Biochemist: The target is a VOC domain-containing protein from Bacteroidota, possibly just one domain of it: MKVNRFITNVCSDHLQRSADFYCELFGLDKSFESDWFMLLQSDHLELGIVKRSHDIVPEKYKHKASGFYLTFVVNNVETVHQKLIKTRYPIVDPPQDTFYGQRRMLITDPDGTLIDISSPVEGFQFE

The starting antibody Fv, numbered sequentially along each chain, is: VH: QVQLVQSGAEVKKPGASVKVSCKASGYTFAYETVNWVRQAPGQGLEWMGWIYPYESITNYAQKVQGRVTMTADTSTSTAYMDLRSLRSDDTAVYYCARFLQIGLSDDEDNIDVWGQGTTVTVSS VL: DIVMTQTPLSLSVTPGQPASISCKSSQSVKSLFLVDDLYWYLQKPGQPPQLLIYEASNRFSGVPDRFSGSGSGTDFTLKISRVEAEDVGIYYCMQGAEDPYTFGQGTKVEIK

This is the structural model for those sequences.
């Protein structure tokens, strides 16, 4: 079996604000829009934003994300960091080098979903 | 509670310098900007700049560029504003402030807080 | 620089009557994520400013619901549905969308 597409859907209480967050920060485009769902995409990824209160989300699963987080690998995490400082956007952890070779910043999306924004550390090699 | 507590009033002569302190408590000082705002007697509010303490990144208003230095000590959670070459029109109350972050979630730690103000009088 | 223009600059109000303050920006105050980065502050005599409204229309925690903000882009309004004695002071709008952050000139609200 071959997987043709992989789409992460973020359940959101803030459909438009969440879509604007991902589009403005990561340069995604809105390829589908409705009052309950937005599909965001670039050449390399697809991300869905689903209205949490909509009946298509079963009641047991109408809660904030847990047990995972999203990673966006970007060319330069410091550029994103500067944007967030200037806008007074909350930063969980400022950019720091990790043991696994990424310079990582942590923030949350409009629904509290943890977001890792990273750039590769030049010359890093695993032991 | 979140607080910003400033140093006391200063009287200075033209050409001198003043350094105002702002001690923060109740939040993660290093990861949030501290803004400086002044208010001349009978006048409105004027933003002077901000400092991001974690990396000491600063942003100054053009009007005070070249005369102001903003610093922070993360070990004491204290921000400082040093204004040099004082003139009589620098007479004002100087505030430090943590402006409300652009909140995309219901973070109850997201608050707007101002220091009590520091009166700086510049007179010959 | 974004110029913030308030009108009126002074307002004398009978207790219990409404008040309305306009704030117009010289350009859009939409910042990252397309949010109106527009604040309303009240400065009571001898006190630092205190936040009333953020993002043009959201009341800050603890602010009475007689205060409301409206508008988008460049035209904003603060309304007080029934002015009380404790509402006396100078009201400022502020934008945080672009450096330098700028305030309106202030509107002094008095009880007559």
């Amino acid at each position: 079996m071959k997987v043709n597409r992989f789409i992460t859907n973020v359940c959101s209480d803030h459909l438009q604000r969440s879509a604007d967050f991902y589009c403005e920060l990561f340069g995604l485009d809105k390829s589908f829009e409705s009052d309950w769902f937005m599909l965001l995409q670039s050449d390399h990824l697809e991300l869905g934003i689903v209205k949490r209160s909509h009946d298509i989300v079963p009641e047991k699963y109408k809660h904030k994300a847990s047990g995972f987080y999203l990673t966006f690998v970007v060319n330069n995490v410091e550029t994103v960091h500067q944007k967030l400082i200037k806008t007074r956007y909350p930063i969980v952890d400022p950019p720091q080098d990790t043991f696994y070779g990424q310079r990582r910043m942590l923030i949350t999306d409009p629904d509290g979903t943890l977001i890792d924004i990273s750039s590769p550390v030049e010359g890093f090699q695993f032991e | 509670q979140v607080q910003l507590v400033q140093s006391g009033a200063e009287v200075k002569k033209p050409g001198a310098s003043v350094k105002v302190s702002c001690k923060a408590s109740g939040y993660t000082f290093a990861y949030e900007t501290v803004n400086w705002v002044r208010q001349a007697p009978g006048q409105g509010l004027e933003w002077m700049g901000w400092i991001y303490p974690y990396e000491s990144i600063t942003n100054y208003a053009q009007k005070v560029q070249g005369r102001v230095t903003m610093t922070a000590d993360t070990s004491t959670s204290t921000a400082y504003m040093d204004l040099r070459s004082l003139r009589s029109d620098d007479t004002a109350v100087y505030y430090c402030a943590r402006f409300l972050q652009i909140g995309l979630s219901d973070d109850e730690d997201n608050i707007d807080v101002w220091g009590q103000g520091t009166t700086v009088t510049v007179s010959s | 620089d974004i110029v913030m223009t308030q009108t009126p600059l002074s307002l004398s109000v009978t207790p219990g009557q409404p008040a309305s303050i306009s704030c117009k920006s010289s350009q859009s105050v939409k910042s990252l994520f397309l949010v109106d980065d527009l604040y309303w502050y009240l400065q009571k005599p001898g006190q630092p400013p205190q936040l009333l409204i953020y993002e043009a229309s959201n009341r800050f925690s603890g602010v009475p619901d007689r205060f409301s903000g409206s508008g988008s882009g460049t035209d904003f309004t603060l309304k007080i549905s029934r002015v009380e004695a404790e509402d006396v002071g100078i009201y400022y709008c502020m934008q945080g969308a672009e450096d330098p952050y700028t305030f309106g000139q202030g509107t002094k609200v008095e009880i007559k």

Structural biologist: Every structure and outcome here is computed, and no binding has been measured.

Biochemist: The first candidate has L to V at position H:104 and F to L at position L:33. With H: and L: marking the heavy and light chains, and target residues unprefixed, what do the originals touch?

Structural biologist: H:L104, in CDR-H3, rests against R17, F21, Y89 and P110, and L:F33, in CDR-L1, against F21, L25, L84 and Y89. The pair gives a predicted loss, so the starting design remains the reference. The valine reaches only P90 and the leucine only F21 and Y89, probably leaving this hydrophobic patch less well covered.

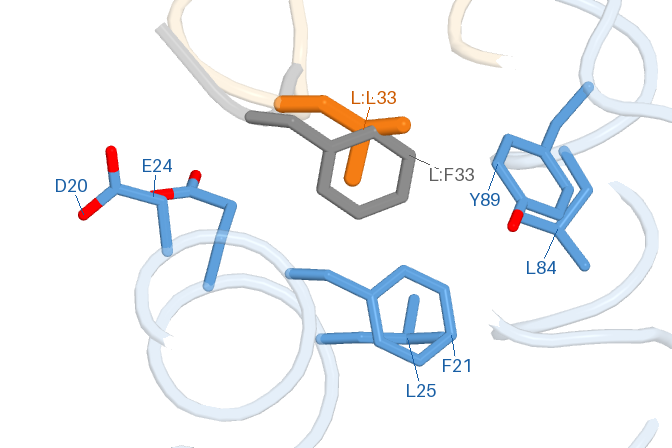
F to L at position L:33 near F21, L25, L84 and Y89, with the old side chain gray, the new one orange and target residues blue. Here and below, any dashes link polar atoms that lie close in one sampled model; the text goes by what most predictions agree on, which may be fewer bonds.

Biochemist: What about S to E at position H:105?

Structural biologist: This CDR-H3 serine has no consistent contact with the target. The substitution is predicted to be tolerated, with no real change, and the reference stays. The glutamate finds no lasting partner either, which may explain why.

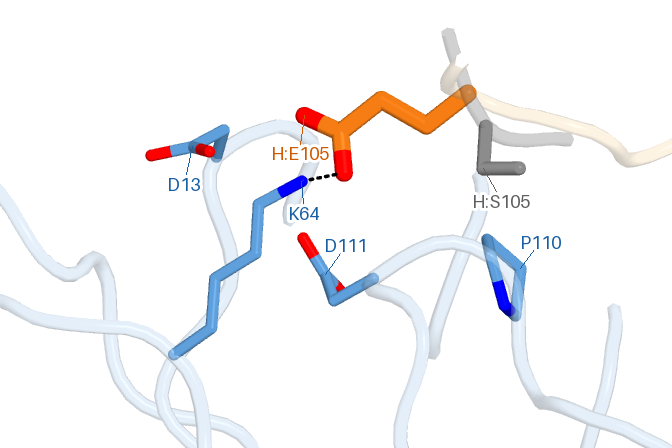
S to E at position H:105, with K64, P110 and D111.

Biochemist: And E to Y at position L:55 with Y to V at position L:101?

Structural biologist: L:E55, in CDR-L2, forms a salt bridge with R17, while L:Y101, in CDR-L3, hydrogen-bonds to R88 and the K86 backbone. Together the substitutions are predicted to be damaging. Neither new residue engages the target, so either set of missing polar bonds could be responsible.

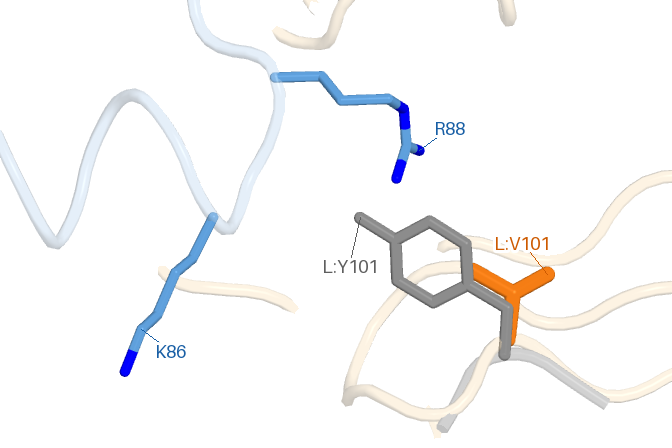
Y to V at position L:101, with K86 and R88.

Biochemist: What does L to K at position L:34 do?

Structural biologist: The CDR-L1 leucine lies against E24 on a target helix. The prediction is essentially unchanged, and so is the reference. Lysine keeps that contact and adds a salt bridge to E24, while H:W50 loses touch with K86. Exposed ion pairs often earn little, because both charges must shed water.

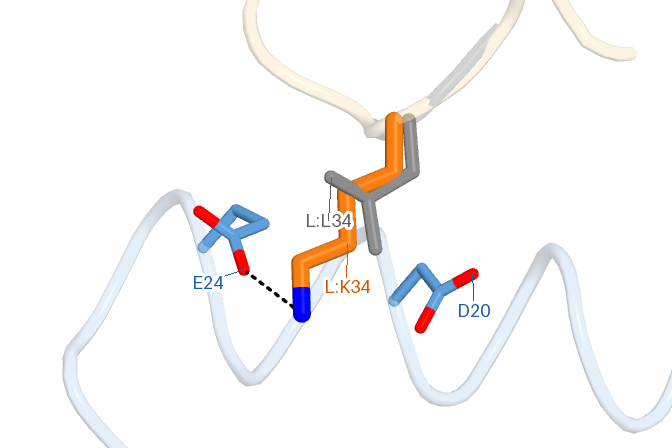
L to K at position L:34, with D20 and E24.

Biochemist: How about Y to W at position H:54 with G to P at position H:103?

Structural biologist: H:Y54, in CDR-H2, sits on P94, and the H:G103 backbone hydrogen-bonds to R17. This is a predicted gain and becomes the reference. Tryptophan spans P94 and Q96, while proline only grazes R17. H:Y31 now reaches V92, H:Q101 bonds to the R88 backbone, and H:S105 pairs backbones with P110. A broader ring or a stiffer CDR-H3 could account for it.

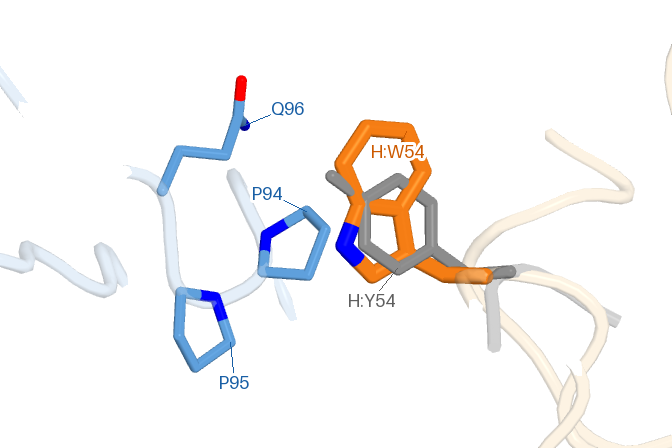
Y to W at position H:54, with P94, P95 and Q96.

Biochemist: What happens with F to E at position L:33?

Structural biologist: The phenylalanine still nestles among F21, L25, L84 and Y89. Replacing it brings a large predicted loss. Glutamate gives up that patch and merely brushes E24, the neighbouring leucines shift their contacts, and H:Q101 loses its bond to R88. A carboxylate is probably ill suited to a greasy surface with an acidic rim.

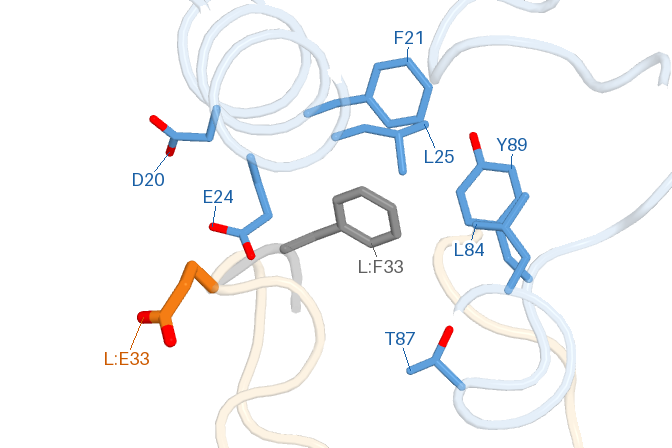
F to E at position L:33, with F21, E24, L25, L84 and Y89.

Biochemist: Take L to V at position H:104 again, now with S to N at position L:31.

Structural biologist: In this reference H:L104 touches Y89 and P90, and L:S31, in CDR-L1, has no regular partner. The combination is predicted to be advantageous and is carried forward. Valine holds no persistent contact, asparagine skims T87, and L:L32 moves from T87 to K83. These contacts don't explain the gain, though evidently valine can be accommodated here.

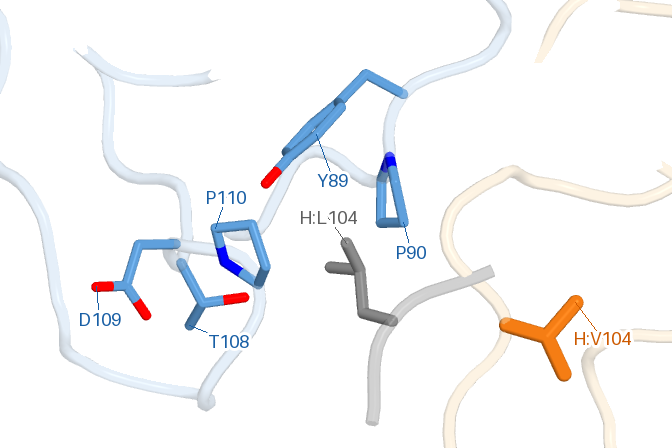
L to V at position H:104, with Y89, P90 and P110.

Biochemist: What of F to D at position H:99?

Structural biologist: This CDR-H3 ring lies against R88, in a target loop. The substitution is predicted to be severely damaging. Aspartate hardly reaches R88 despite its opposite charge. The backbone bond between H:I102 and R88 disappears, as do the links from L:Y101 to K86 and H:E55 to R103. The ring probably helps seat the arginine and the loops around it.

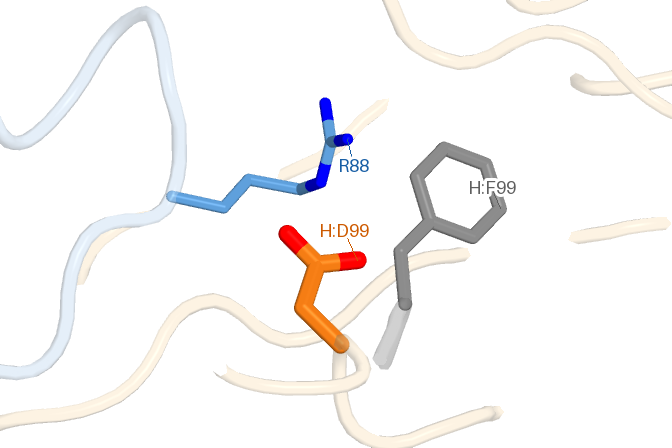
F to D at position H:99, with R88.

Biochemist: Suppose we have Y to V at position H:31 and D to Y at position L:37.

Structural biologist: H:Y31, in CDR-H1, covers V92 and P94, and L:D37, in CDR-L1, forms a salt bridge with R88. The predicted loss is large. Valine keeps only P94, and the new tyrosine leans on T87 instead of pairing with R88. The L:G96 backbone also lets go of R88, and L:F33 of L84. Either substitution could contribute.

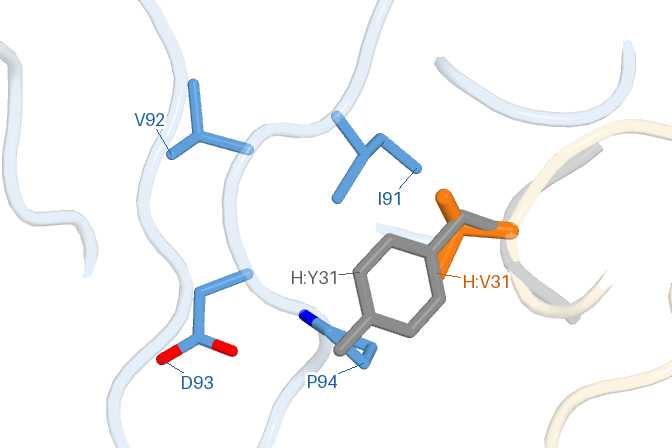
Y to V at position H:31, with V92 and P94.

Biochemist: And D to Y at position L:37 alone?

Structural biologist: Starting from the same salt bridge to R88, this too is predicted to be very damaging. Tyrosine contacts T87 and hydrogen-bonds to its backbone, but R88 again loses both the carboxylate and L:G96. This substitution is enough for a large loss, which suggests R88 needs its charged partner and leaves the effect at H:31 unresolved.

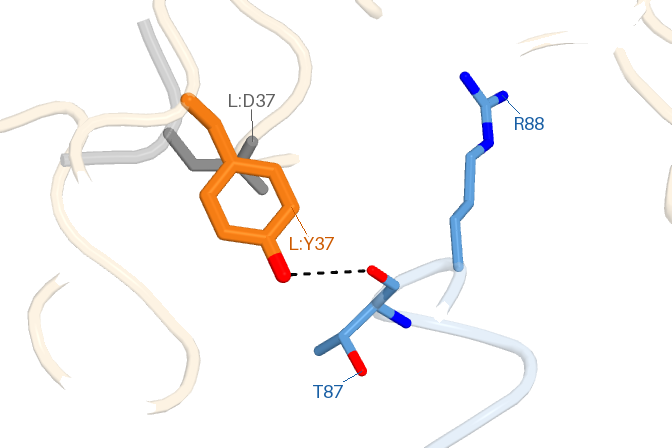
D to Y at position L:37, with T87 and R88.

Biochemist: How does W to Q at position H:50 fare with F to L at position L:33?

Structural biologist: H:W50, in CDR-H2, meets I85, and L:F33 touches F21, L25, L84, T87 and Y89. The result is a predicted loss. Glutamine makes no stable contact and leucine retains only Y89. H:P103 gains a backbone bond to R17, but that apparently cannot offset the reduced hydrophobic contact at the two sites.

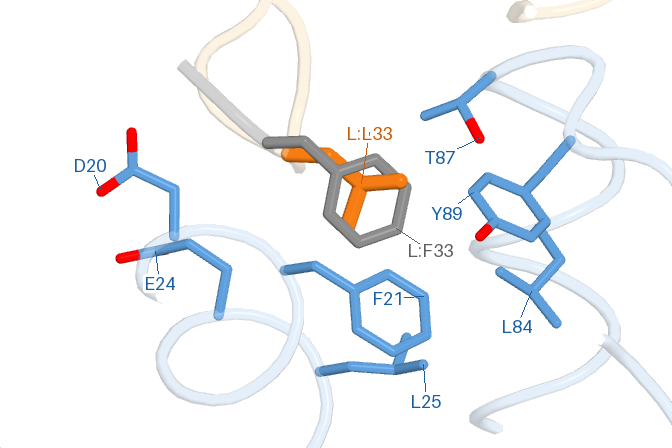
F to L at position L:33, with F21, L25, L84, T87 and Y89.

Biochemist: What about I to R at position H:102?

Structural biologist: This CDR-H3 isoleucine pairs its backbone with that of R88. Arginine is predicted to be damaging. It keeps that bond and touches Y89, but brings positive charge close to R17, and H:Q101 slips off P90. Repulsion is a plausible cause.

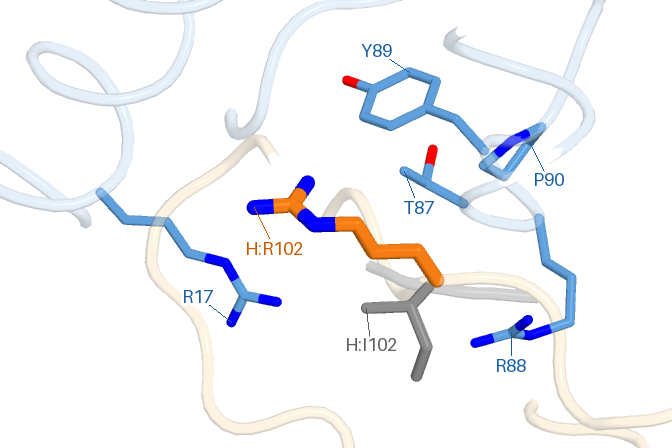
I to R at position H:102, with R17, R88, Y89 and P90.

Biochemist: Consider Y to V at position H:52 with E to W at position L:55.

Structural biologist: H:Y52, in CDR-H2, hydrogen-bonds to H81 and lies against H81 and I85, while L:E55 pairs with R17. A large predicted loss follows. Valine keeps only I85, tryptophan touches R17 without balancing its charge, and H:E55 loses its bridge to R103. Removing polar anchors at separate sites probably costs more than the new contact returns.

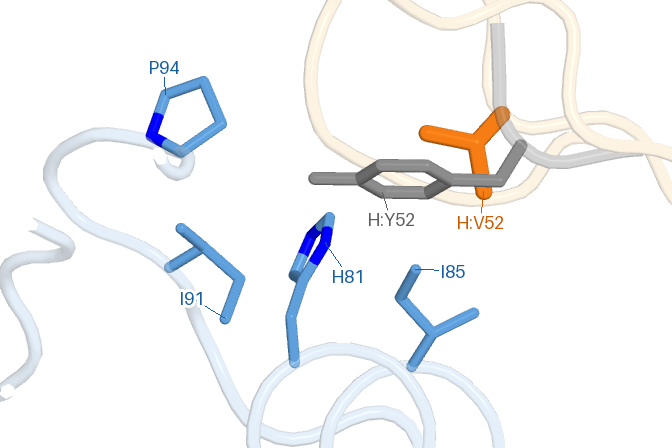
Y to V at position H:52, with H81 and I85.

Biochemist: And L to I at position L:34 with Y to R at position L:101?

Structural biologist: The leucine touches E24, and the tyrosine bonds to R88 and the K86 backbone. This candidate shows a predicted loss. Isoleucine contacts both D20 and E24. Arginine keeps the K86 bond but replaces the hydrogen bond to R88 with a nearby like charge, the likelier culprit, although it isn't isolated.

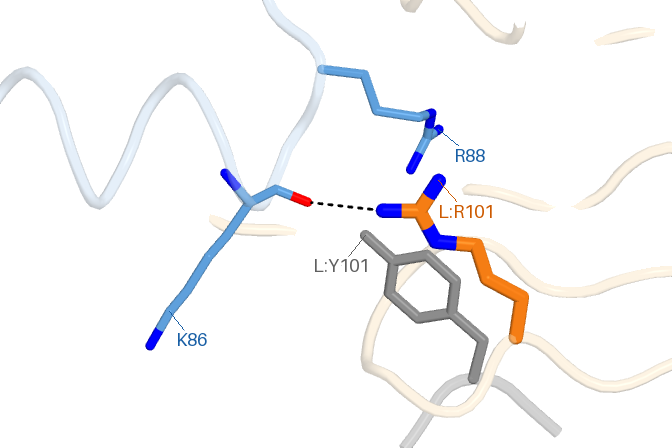
Y to R at position L:101, with K86 and R88.

Biochemist: What does V to I at position L:35 do?

Structural biologist: This CDR-L1 valine only grazes R17. The substitution yields a predicted gain and joins the reference. Isoleucine touches R17 just as lightly, but the H:P103 backbone now hydrogen-bonds to it. The extra methyl group may help indirectly, by settling the neighbouring loops.

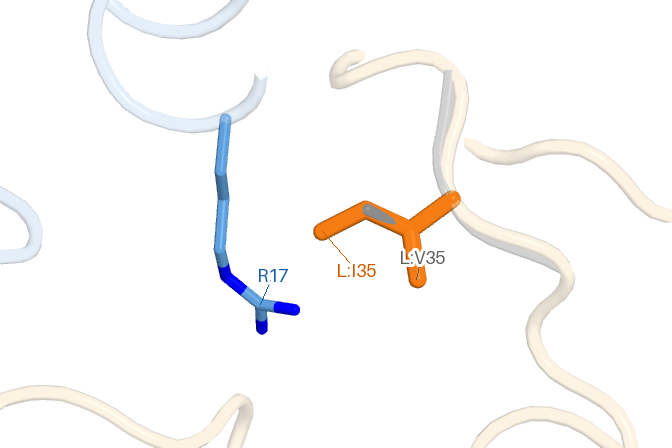
V to I at position L:35, with R17.

Biochemist: How about F to H at position L:33 with I to D at position L:35?

Structural biologist: The phenylalanine covers F21, L25, L84 and Y89, and the isoleucine brushes R17. The pair is predicted to be highly damaging. Histidine touches R17, F21 and Y89 but neither leucine. Aspartate forms a salt bridge with R17, yet H:P103 loses its bond there and H:I102 loses its close fit to R88 and Y89. The added ion pair seemingly cannot repay the lost nonpolar contact.

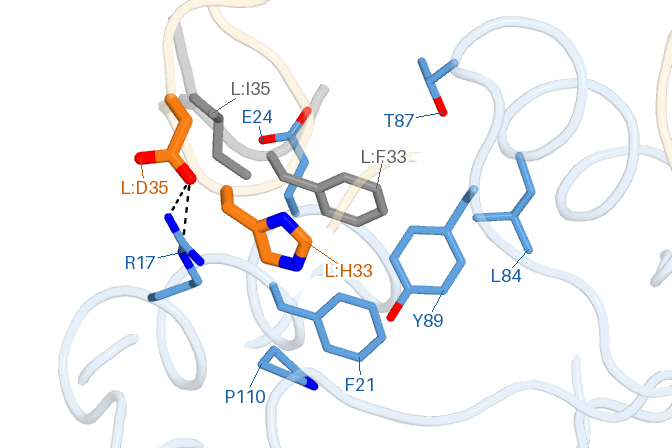
F to H at position L:33 and I to D at position L:35, with R17, F21, L84 and Y89.

Biochemist: What happens with Q to W at position H:101 and L to Y at position L:34?

Structural biologist: H:Q101, in CDR-H3, rests on P90, and L:L34 on E24. The outcome is a predicted loss. Tryptophan contacts R88 and Y89 and pairs backbones with R88, while tyrosine hydrogen-bonds to E24. However, H:F99 loses its contact with R88, H:I102 its backbone bond there, and H:E55 its bridge to R103. The added bulk may displace CDR-H3.

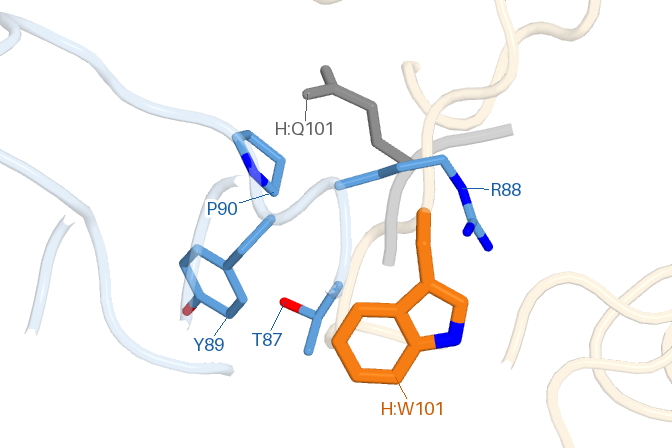
Q to W at position H:101, with R88, Y89 and P90.

Biochemist: Which design is best overall?

Structural biologist: The reference carrying H:W54, H:P103, H:V104, L:N31 and L:I35. It shows a large predicted gain over the start, with a confidently modelled interface in which H:V104 does touch Y89, P90 and P110. Its sequence is: VH: QVQLVQSGAEVKKPGASVKVSCKASGYTFAYETVNWVRQAPGQGLEWMGWIYPWESITNYAQKVQGRVTMTADTSTSTAYMDLRSLRSDDTAVYYCARFLQIPVSDDEDNIDVWGQGTTVTVSS VL: DIVMTQTPLSLSVTPGQPASISCKSSQSVKNLFLIDDLYWYLQKPGQPPQLLIYEASNRFSGVPDRFSGSGSGTDFTLKISRVEAEDVGIYYCMQGAEDPYTFGQGTKVEIK

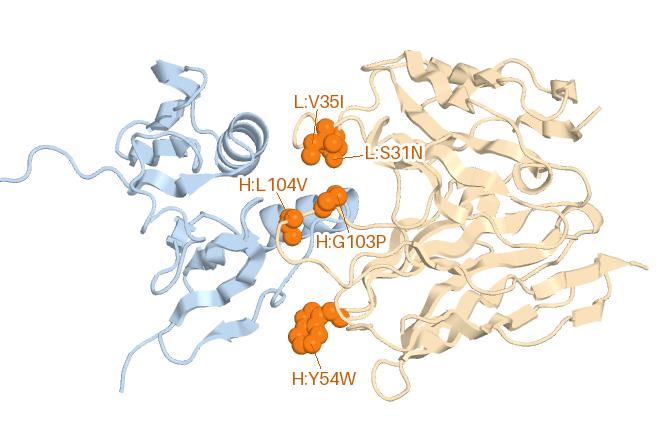
The whole final complex, with the target pale blue, the binder pale orange and side chains that differ from the start as orange spheres.

Biochemist: So what does this target want from a binder?

Structural biologist: The predictions favor enclosing R88, with an acid at L:37, an aromatic ring at H:99, tyrosines at L:39 and L:101, and backbone bonds from H:100, H:102 and L:96. They also favor phenylalanine at L:33 for the patch of F21, L25, L84 and Y89. The support is most direct at L:37, H:99 and L:33, where single substitutions bring large predicted losses.

Paired substitutions suggest keeping aromatics at H:50 and H:52 against the H81 to I85 helix and glutamate at L:55 facing R17, and welcoming tryptophan at H:54 over P94 and Q96. Isoleucine is preferred to valine at L:35, while L:34 and H:105 can accept a charged residue. The predictions argue against positive charge near R17 or R88, polar replacements for L:F33, and new contacts that come at the expense of the network around R88.